Editing a minibinder against a bacterial methionyl-tRNA formyltransferase-like protein

Our target is a bacterial methionyl-tRNA formyltransferase-like protein, or possibly one domain of it.

Target sequence: MNLVEKIRQATQRIDGRYFDLPVAGREPIKRERAYCYELYHQLRLIFGDMRLTLTAEPDKRGHPDFDSHTGPNPDLILHLPGVHRYNAAVIEVECRPDLGHLKKDLKTLKLMQGIGYRRLILLLFGVDSVPWKKLIDATAAADLPLAEIVVLLHRTSGEEARLELPPNLA

Starting binder: MDALLKYYRPEDREAVRRFMEEGFAAARAATGKSLEGNPDFIAQLVYDAQDEVWRRRRERARQ

In silico complex, binder last:
Amino acid sequence: MNLVEKIRQATQRIDGRYFDLPVAGREPIKRERAYCYELYHQLRLIFGDMRLTLTAEPDKRGHPDFDSHTGPNPDLILHLPGVHRYNAAVIEVECRPDLGHLKKDLKTLKLMQGIGYRRLILLLFGVDSVPWKKLIDATAAADLPLAEIVVLLHRTSGEEARLELPPNLA
Amino acid sequence: MDALLKYYRPEDREAVRRFMEEGFAAARAATGKSLEGNPDFIAQLVYDAQDEVWRRRRERARQ
Repeated sequence: MNLVEKIRQATQRIDGRYFDLPVAGREPIKRERAYCYELYHQLRLIFGDMRLTLTAEPDKRGHPDFDSHTGPNPDLILHLPGVHRYNAAVIEVECRPDLGHLKKDLKTLKLMQGIGYRRLILLLFGVDSVPWKKLIDATAAADLPLAEIVVLLHRTSGEEARLELPPNLA
Repeated sequence: MDALLKYYRPEDREAVRRFMEEGFAAARAATGKSLEGNPDFIAQLVYDAQDEVWRRRRERARQ
């Protein structure tokens, strides 16, 4: 079973409560973080003894400049036993895939590609479809060809995330 | 095939084309049927083509 198939299997185990986290008297907290932590947990269960590194993103909303103190801040980094950095995976998780969020996600994936990460994964959750026009624009802006990333769509709890192919594959 | 190849860098397209054609041919030889219309097989082949591109890029970087 390859790495992406294990990730898809883990997504099937993420309960619907991790898609939305309502908070009494306030706007729901970011489901992205709750989803990521549960994804990490399910990946740990599926990979067993494999090493997994969860990297929390810094708070981006409080900075008027777009992360001017960059190193890459991917949501999840996976390291496999007996493999160096170049066989690892990077997962950017996104539940609000507007153009700005996608550009940031793809910029991070591009930086991780340059470091030598083998699998560059964009995981969209809680949306009905991939916003292909925005994603194509974001990949162009990041100079990261769409075919060099793995796009996963996790529409709803109970389903596996689906590998999504670019439009016009015929 | 041609629609998919536009999502690759120009220098990678010929290698990907051959990789994909060989994959379809191998699947036909193994199963006795064409999987060119099977979306799950196409997705797996695209995934495997990423490894081929990554490996070729790593080779070039060593030169």

Every structure and every effect on binding here is a computer prediction, and none has been measured.

1. We begin by changing the binder's Ala3 to Gly, Ala29 to Arg, Asn38 to Asp and Trp54 to Phe. Following these edits, the target is predicted to be bound better than by the starting design. On the third helix, Phe54 keeps tryptophan's contacts with the target's Tyr86 and Arg118 and adds Gly116, so the smaller ring may settle more closely. Gly3 only grazes the target's Asn168, and positions 29 and 38 make no lasting contact. We cannot credit any single edit, and all four go into the current lead.

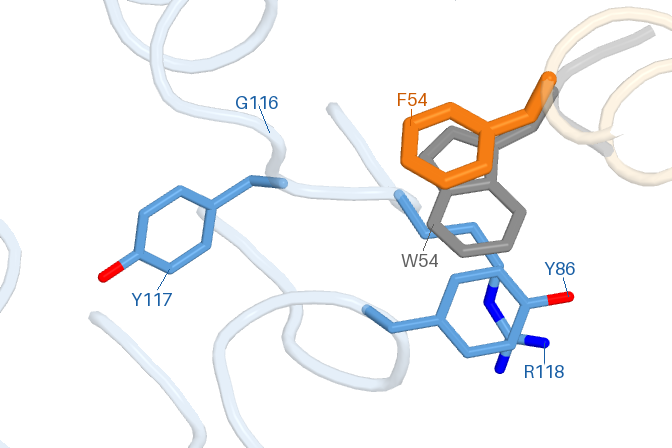
Trp54 to Phe near the target's Tyr86, Gly116, Tyr117 and Arg118, with the old side chain gray, the new one orange and target residues blue. These views use one predicted model apiece and draw its polar contacts as dashes; the text counts only contacts that most of the models share.

2. Changing Ala15 to Pro, Met20 to Phe and Asp40 to Pro leaves us with a stronger predicted binder. None of these positions holds on to the target, before or after. Yet the binder's Tyr47, Val53 and Arg57 gain contacts with the target's Val150, Glu148 and Gln113, respectively. Proline restricts the backbone, so the edits may work indirectly by adjusting how the helices sit. This mutant becomes the current lead.

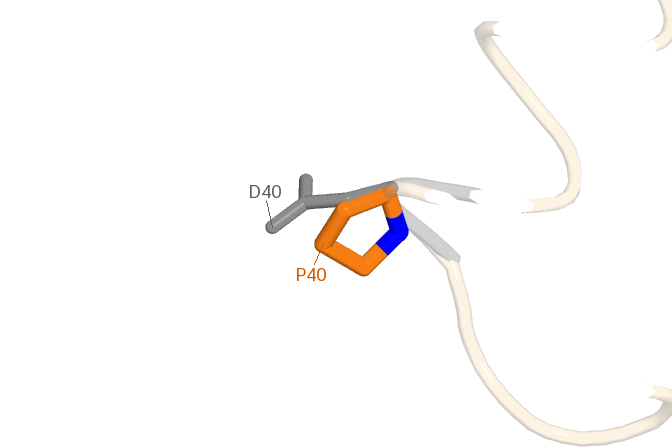
Asp40 to Pro, with no target residue near enough to draw.

3. With Phe24 to Leu and Phe54 to Arg, predicted binding improves. Position 24 stays out of the interface. Arg54 lies against the target's Arg118, as phenylalanine did, but brings positive charge near both that residue and Arg85, which hardly explains a gain. The third helix also trades contacts: it lets go of the target's Leu165, while Gln44 hydrogen-bonds to the target's Asn2, and Tyr47 hydrogen-bonds to Glu5 and reaches Leu163. That rearrangement may be what helps. Both edits join the current lead.

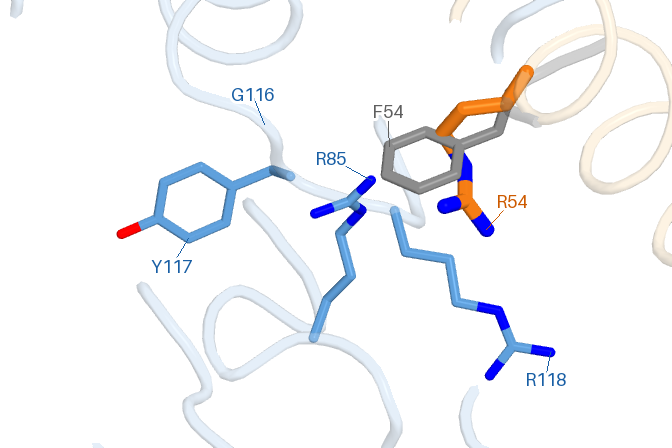
Phe54 to Arg near the target's Arg85, Gly116, Tyr117 and Arg118.

4. Following Tyr7 to His, Gln44 to Asn, Gln50 to Phe and Asp51 to Glu, we expect the target to be bound far worse than by the current lead. No reliable complex emerges. Tyr7, on the first helix, normally nestles among the target's Ile136, Leu146, Ala147 and Pro166, a greasy patch that probably suits histidine less. Phenylalanine also lacks the amide with which Gln50 can hydrogen-bond to the target backbone. The other edits alter the reach of polar side chains, so blame is hard to assign. We keep the current lead.

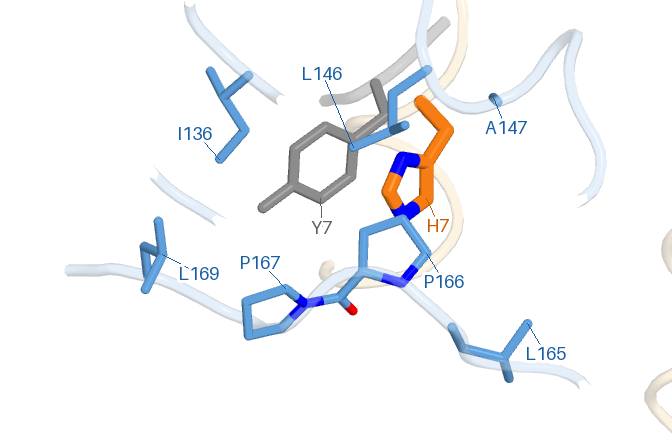
Tyr7 to His, laid onto the earlier pose, near the target's Ile136, Leu146, Ala147 and Pro166.

5. Changing Arg57 to Val and Arg58 to Gly leaves a much weaker predicted binder. Arg57 forms a salt bridge with the target's Glu148, which short, uncharged valine merely brushes. Position 58 has no regular partner, though glycine could loosen the helix. Tyr47 also loses its hydrogen bond to the target's Glu5. The missing bridge is a plausible cause, and we drop both edits.

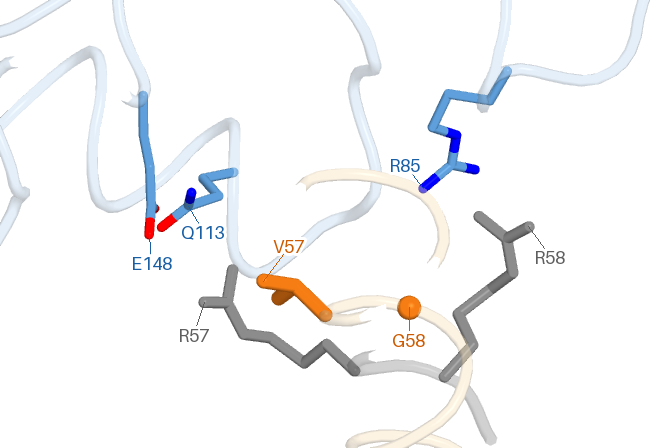
Arg57 to Val and Arg58 to Gly near the target's Arg85, Gln113 and Glu148.

6. As for Gly3 to Ser, Ala43 to Arg, Asp51 to Glu and Arg58 to Asp, predicted binding suffers badly. The binder cannot be placed with confidence. Ala43 sits just off the target's Glu5 and Leu163, where arginine may be too bulky. Asp51 forms salt bridges with the target's Arg118 and Arg119; glutamate keeps the charge but could misplace it. The current lead stands.

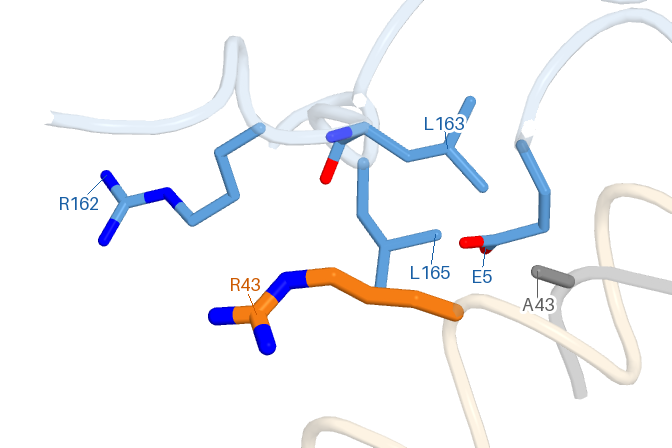
Ala43 to Arg near the target's Glu5, Arg162, Leu163 and Leu165.

7. After Tyr8 to Phe and Leu24 to Phe, the target is expected to be held far more weakly. The model finds no dependable arrangement. Loop residue Tyr8 rests on the target's Ala147, which phenylalanine should also manage, and Phe24 was present in earlier leads. The contacts do not explain this result, and we take neither edit forward.

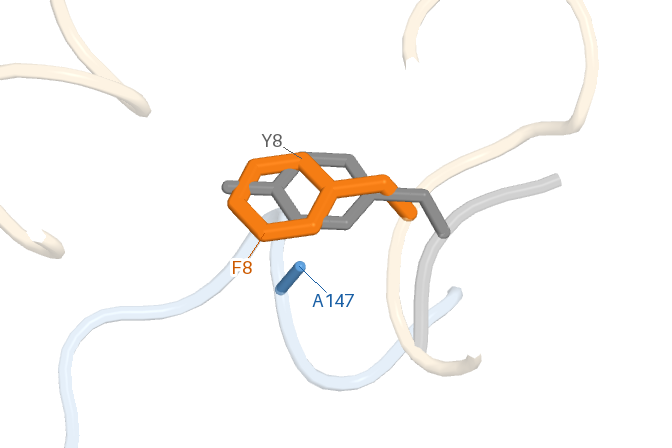
Tyr8 to Phe beside the target's Ala147.

8. Together, Gly3 to Ser, Leu4 to Gln, Arg9 to Ile and Val53 to Ala make a far weaker binder by prediction. Its placement becomes uncertain. In the current lead, Arg9 reaches from the first loop to form salt bridges with the target's Asp143 and Glu148, hydrogen-bond to the Asp143 backbone and lie along Pro145. Isoleucine cannot supply those polar interactions. Glutamine also makes Leu4's contact site on the target's Pro166 more polar, so there is more than one suspect. We discard this mutant.

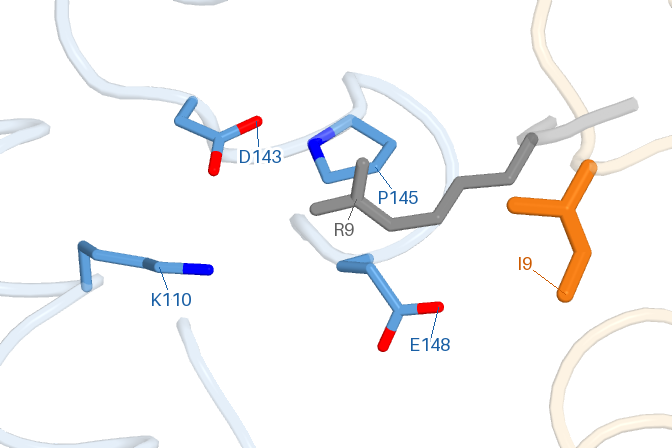
Arg9 to Ile near the target's Lys110, Asp143, Pro145 and Glu148.

9. On the matter of Gly3 to Leu, Arg57 to Leu and Arg58 to His, computed binding falls sharply. There are new contacts: Leu3 meets the target's Asn168, and His58 its Tyr86. But Leu57 gives up the salt bridge to the target's Glu148, and Tyr47 shifts its hydrogen bonding from the target's Glu5 to Arg119. As in mutant 5, a hydrophobic side chain at 57 seems a poor substitute for charge. The current lead is unchanged.

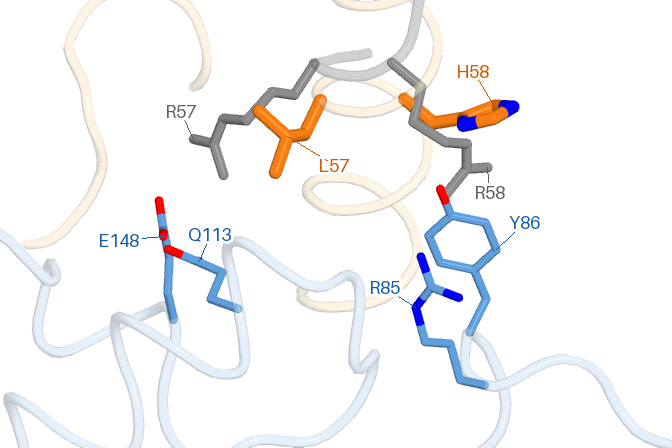
Arg57 to Leu and Arg58 to His near the target's Arg85, Tyr86, Gln113 and Glu148.

10. Following Arg9 to Pro, Pro10 to Glu and Gln44 to Asp, the target is predicted to be bound far worse. We get no trustworthy complex. Proline removes the charge that pairs with the target's Asp143 and Glu148, and shifting proline from 10 to 9 may reshape the loop. Asp44 is shorter than glutamine and might miss the target's Asn2. None of these edits stays.

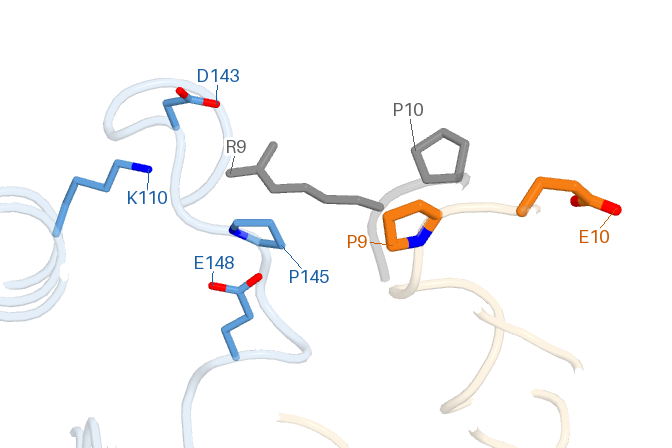
Arg9 to Pro and Pro10 to Glu near the target's Lys110, Asp143, Pro145 and Glu148.

11. Changing Leu4 to Met and Arg54 to Phe leaves a weaker predicted binder, though the drop is moderate. Met4 keeps the contact with the target's Pro166. Phe54 removes the like-charge clash and spreads over the target's Tyr86, Gly116, Tyr117 and Arg118, while Gln50 stops lying against Glu148. Notice that broader contact at 54 does not guarantee a better design. The result agrees with mutant 3 in favoring arginine, although neither isolates it. We keep Leu4 and Arg54.

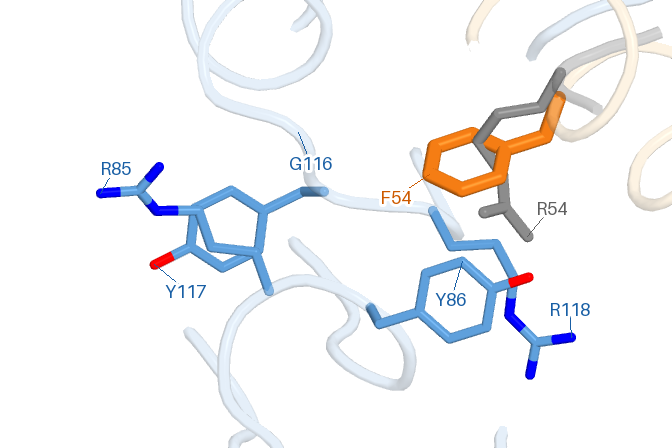
Arg54 to Phe near the target's Arg85, Tyr86, Gly116, Tyr117 and Arg118.

12. With Tyr47 to Asp and Arg57 to Glu, predicted binding suffers greatly. No convincing placement remains. Tyr47 normally covers the target's Asn2, Val4, Val150 and Leu163 and hydrogen-bonds to Glu5. Aspartate is too small to cover that surface, and the two new acids would face the target's Glu5 and Glu148, where repulsion is likely. We stay with the current lead.

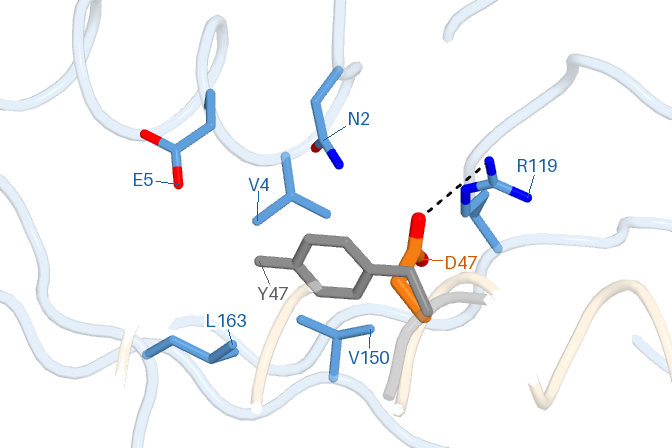
Tyr47 to Asp near the target's Asn2, Val4, Glu5, Arg119, Val150 and Leu163.

13. After Arg18 to Glu, Gln44 to Asp, Arg54 to Pro and Arg58 to Ala, we expect a far weaker hold on the target. The modelled complex is unreliable. Proline at 54 could kink the helix between Asp51 and Arg57, which both make salt bridges to the target. Asp44 again puts the hydrogen bond to the target's Asn2 at risk, while positions 18 and 58 have no contact to lose. This mutant is set aside.

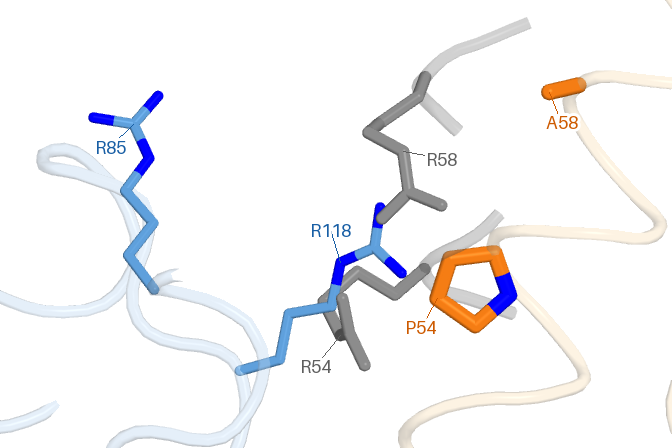
Arg54 to Pro and Arg58 to Ala near the target's Arg85 and Arg118.

14. Tyr7 to Phe with Asp51 to Tyr makes a much weaker predicted binder. Phe7 retains the hydrophobic contacts and the backbone pairing with the target's Ala147, but loses tyrosine's hydrogen bond to the Pro167 backbone. Tyr51 exchanges the salt bridges to the target's Arg118 and Arg119 for packing and a hydrogen bond with Arg119 alone. The third helix regains the target's Leu165 but loses its bonds to Asn2 and Glu5. Packing apparently cannot replace these polar links, and the current lead remains.

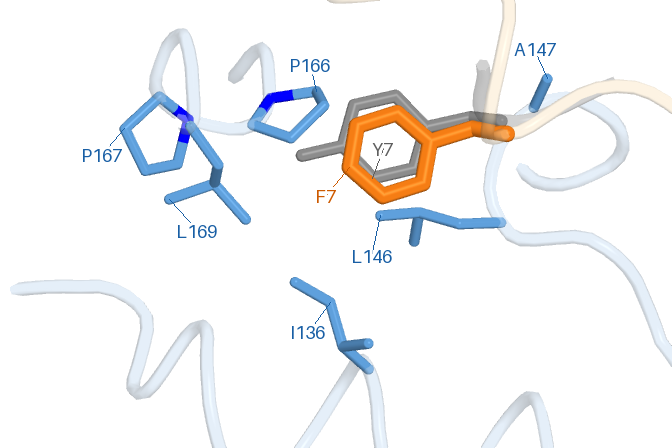
Tyr7 to Phe near the target's Ile136, Leu146, Ala147, Pro166 and Pro167.

15. As for Tyr7 to Pro and Arg54 to Tyr, computed binding drops steeply. The binder has no well-defined position. Proline removes the aromatic ring from the patch around the target's Leu146 and may distort the backbone that pairs with Ala147. Since earlier leads carried aromatic residues at 54, position 7 is the likelier cause. We keep neither edit.

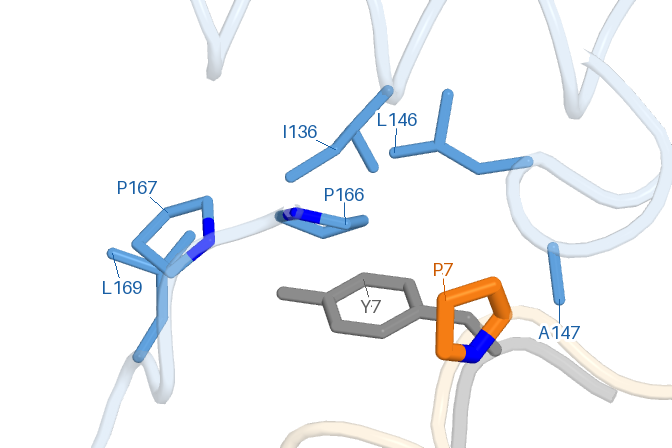
Tyr7 to Pro, laid onto the earlier pose, near the target's Ile136, Leu146, Ala147 and Pro166.

16. Following Arg9 to Tyr and Arg54 to Pro, the target should, by prediction, be bound far worse. The model cannot settle on a complex. Tyrosine might still lie on the target's Pro145, but it has no positive charge for Asp143 and Glu148. Proline again threatens the third helix, so either edit could be responsible. The current lead holds.

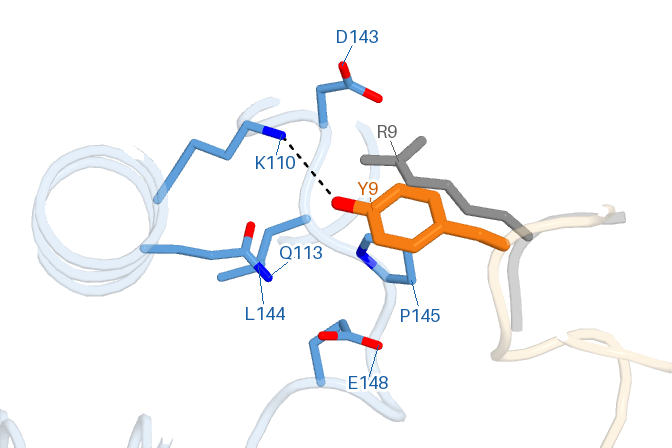
Arg9 to Tyr near the target's Lys110, Asp143, Pro145 and Glu148.

17. Changing Leu4 to Lys and Lys6 to Thr leaves a far weaker predicted binder. Its fit on the target is doubtful. Both positions normally meet the target's C-terminal tail: Leu4 rests on Pro166, and Lys6 hydrogen-bonds to Asn168 and the Leu169 backbone. Lysine puts charge into a nonpolar contact, and threonine is probably too short for those bonds. We drop both edits.

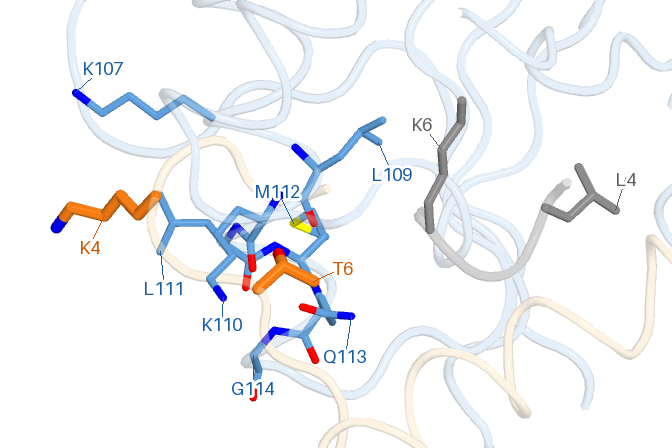
Leu4 to Lys and Lys6 to Thr, laid onto the earlier pose, with the target's Lys107 and Leu109 through Gly114.

18. On the matter of Tyr47 to His and Asp51 to Asn, predicted binding suffers severely. No credible complex forms. Histidine offers less surface to the target's Val4, Val150 and Leu163 and may not reach Glu5. Asparagine has aspartate's shape but no charge for the target's Arg118 and Arg119. We keep the current lead.

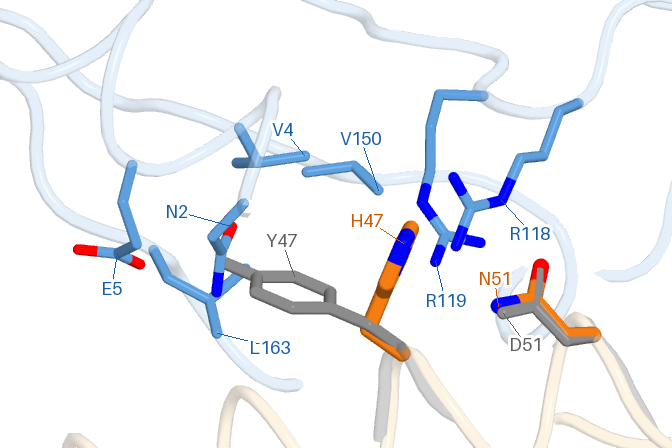
Tyr47 to His and Asp51 to Asn, laid onto the earlier pose, near the target's Val4, Glu5, Arg118, Arg119, Val150 and Leu163.

Our best design is therefore mutant 3, which has a confidently modelled interface and is predicted to bind far better than the start. It carries forward Gly3, Pro15, Phe20, Leu24, Arg29, Asp38, Pro40 and Arg54.

Final binder: MDGLLKYYRPEDREPVRRFFEEGLAAARRATGKSLEGDPPFIAQLVYDAQDEVRRRRRERARQ

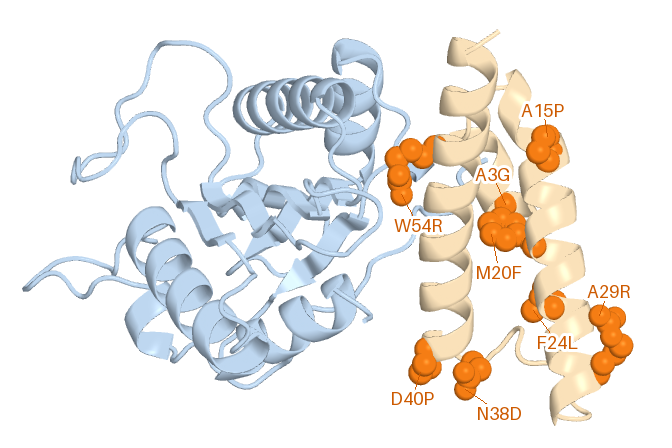
The final complex, with the target pale blue, the binder pale orange and side chains that differ from the start as orange spheres.

So what does this target want? Every mutant combines edits, so we are inferring from patterns. The predictions favor tyrosine at binder positions 7 and 47, each covering a hydrophobic patch while also hydrogen-bonding. They favor complementary charges too: Arg9 for the target's Asp143 and Glu148, Arg57 for Glu148, and the short Asp51 for Arg118 and Arg119. In support, Leu4 and Lys6 hold the target's tail, Tyr8 rests on its Ala147, and Gln44 and Gln50 supply hydrogen bonds. Arginine appears to suit position 54 despite its positive neighbors.

The predictions argue against shrinking the two tyrosines, neutralizing or reversing those paired charges, crowding position 43, or putting proline at 7, 9 or 54. The gains come with edits at the rim and away from the target, while the central side chains stay as they are.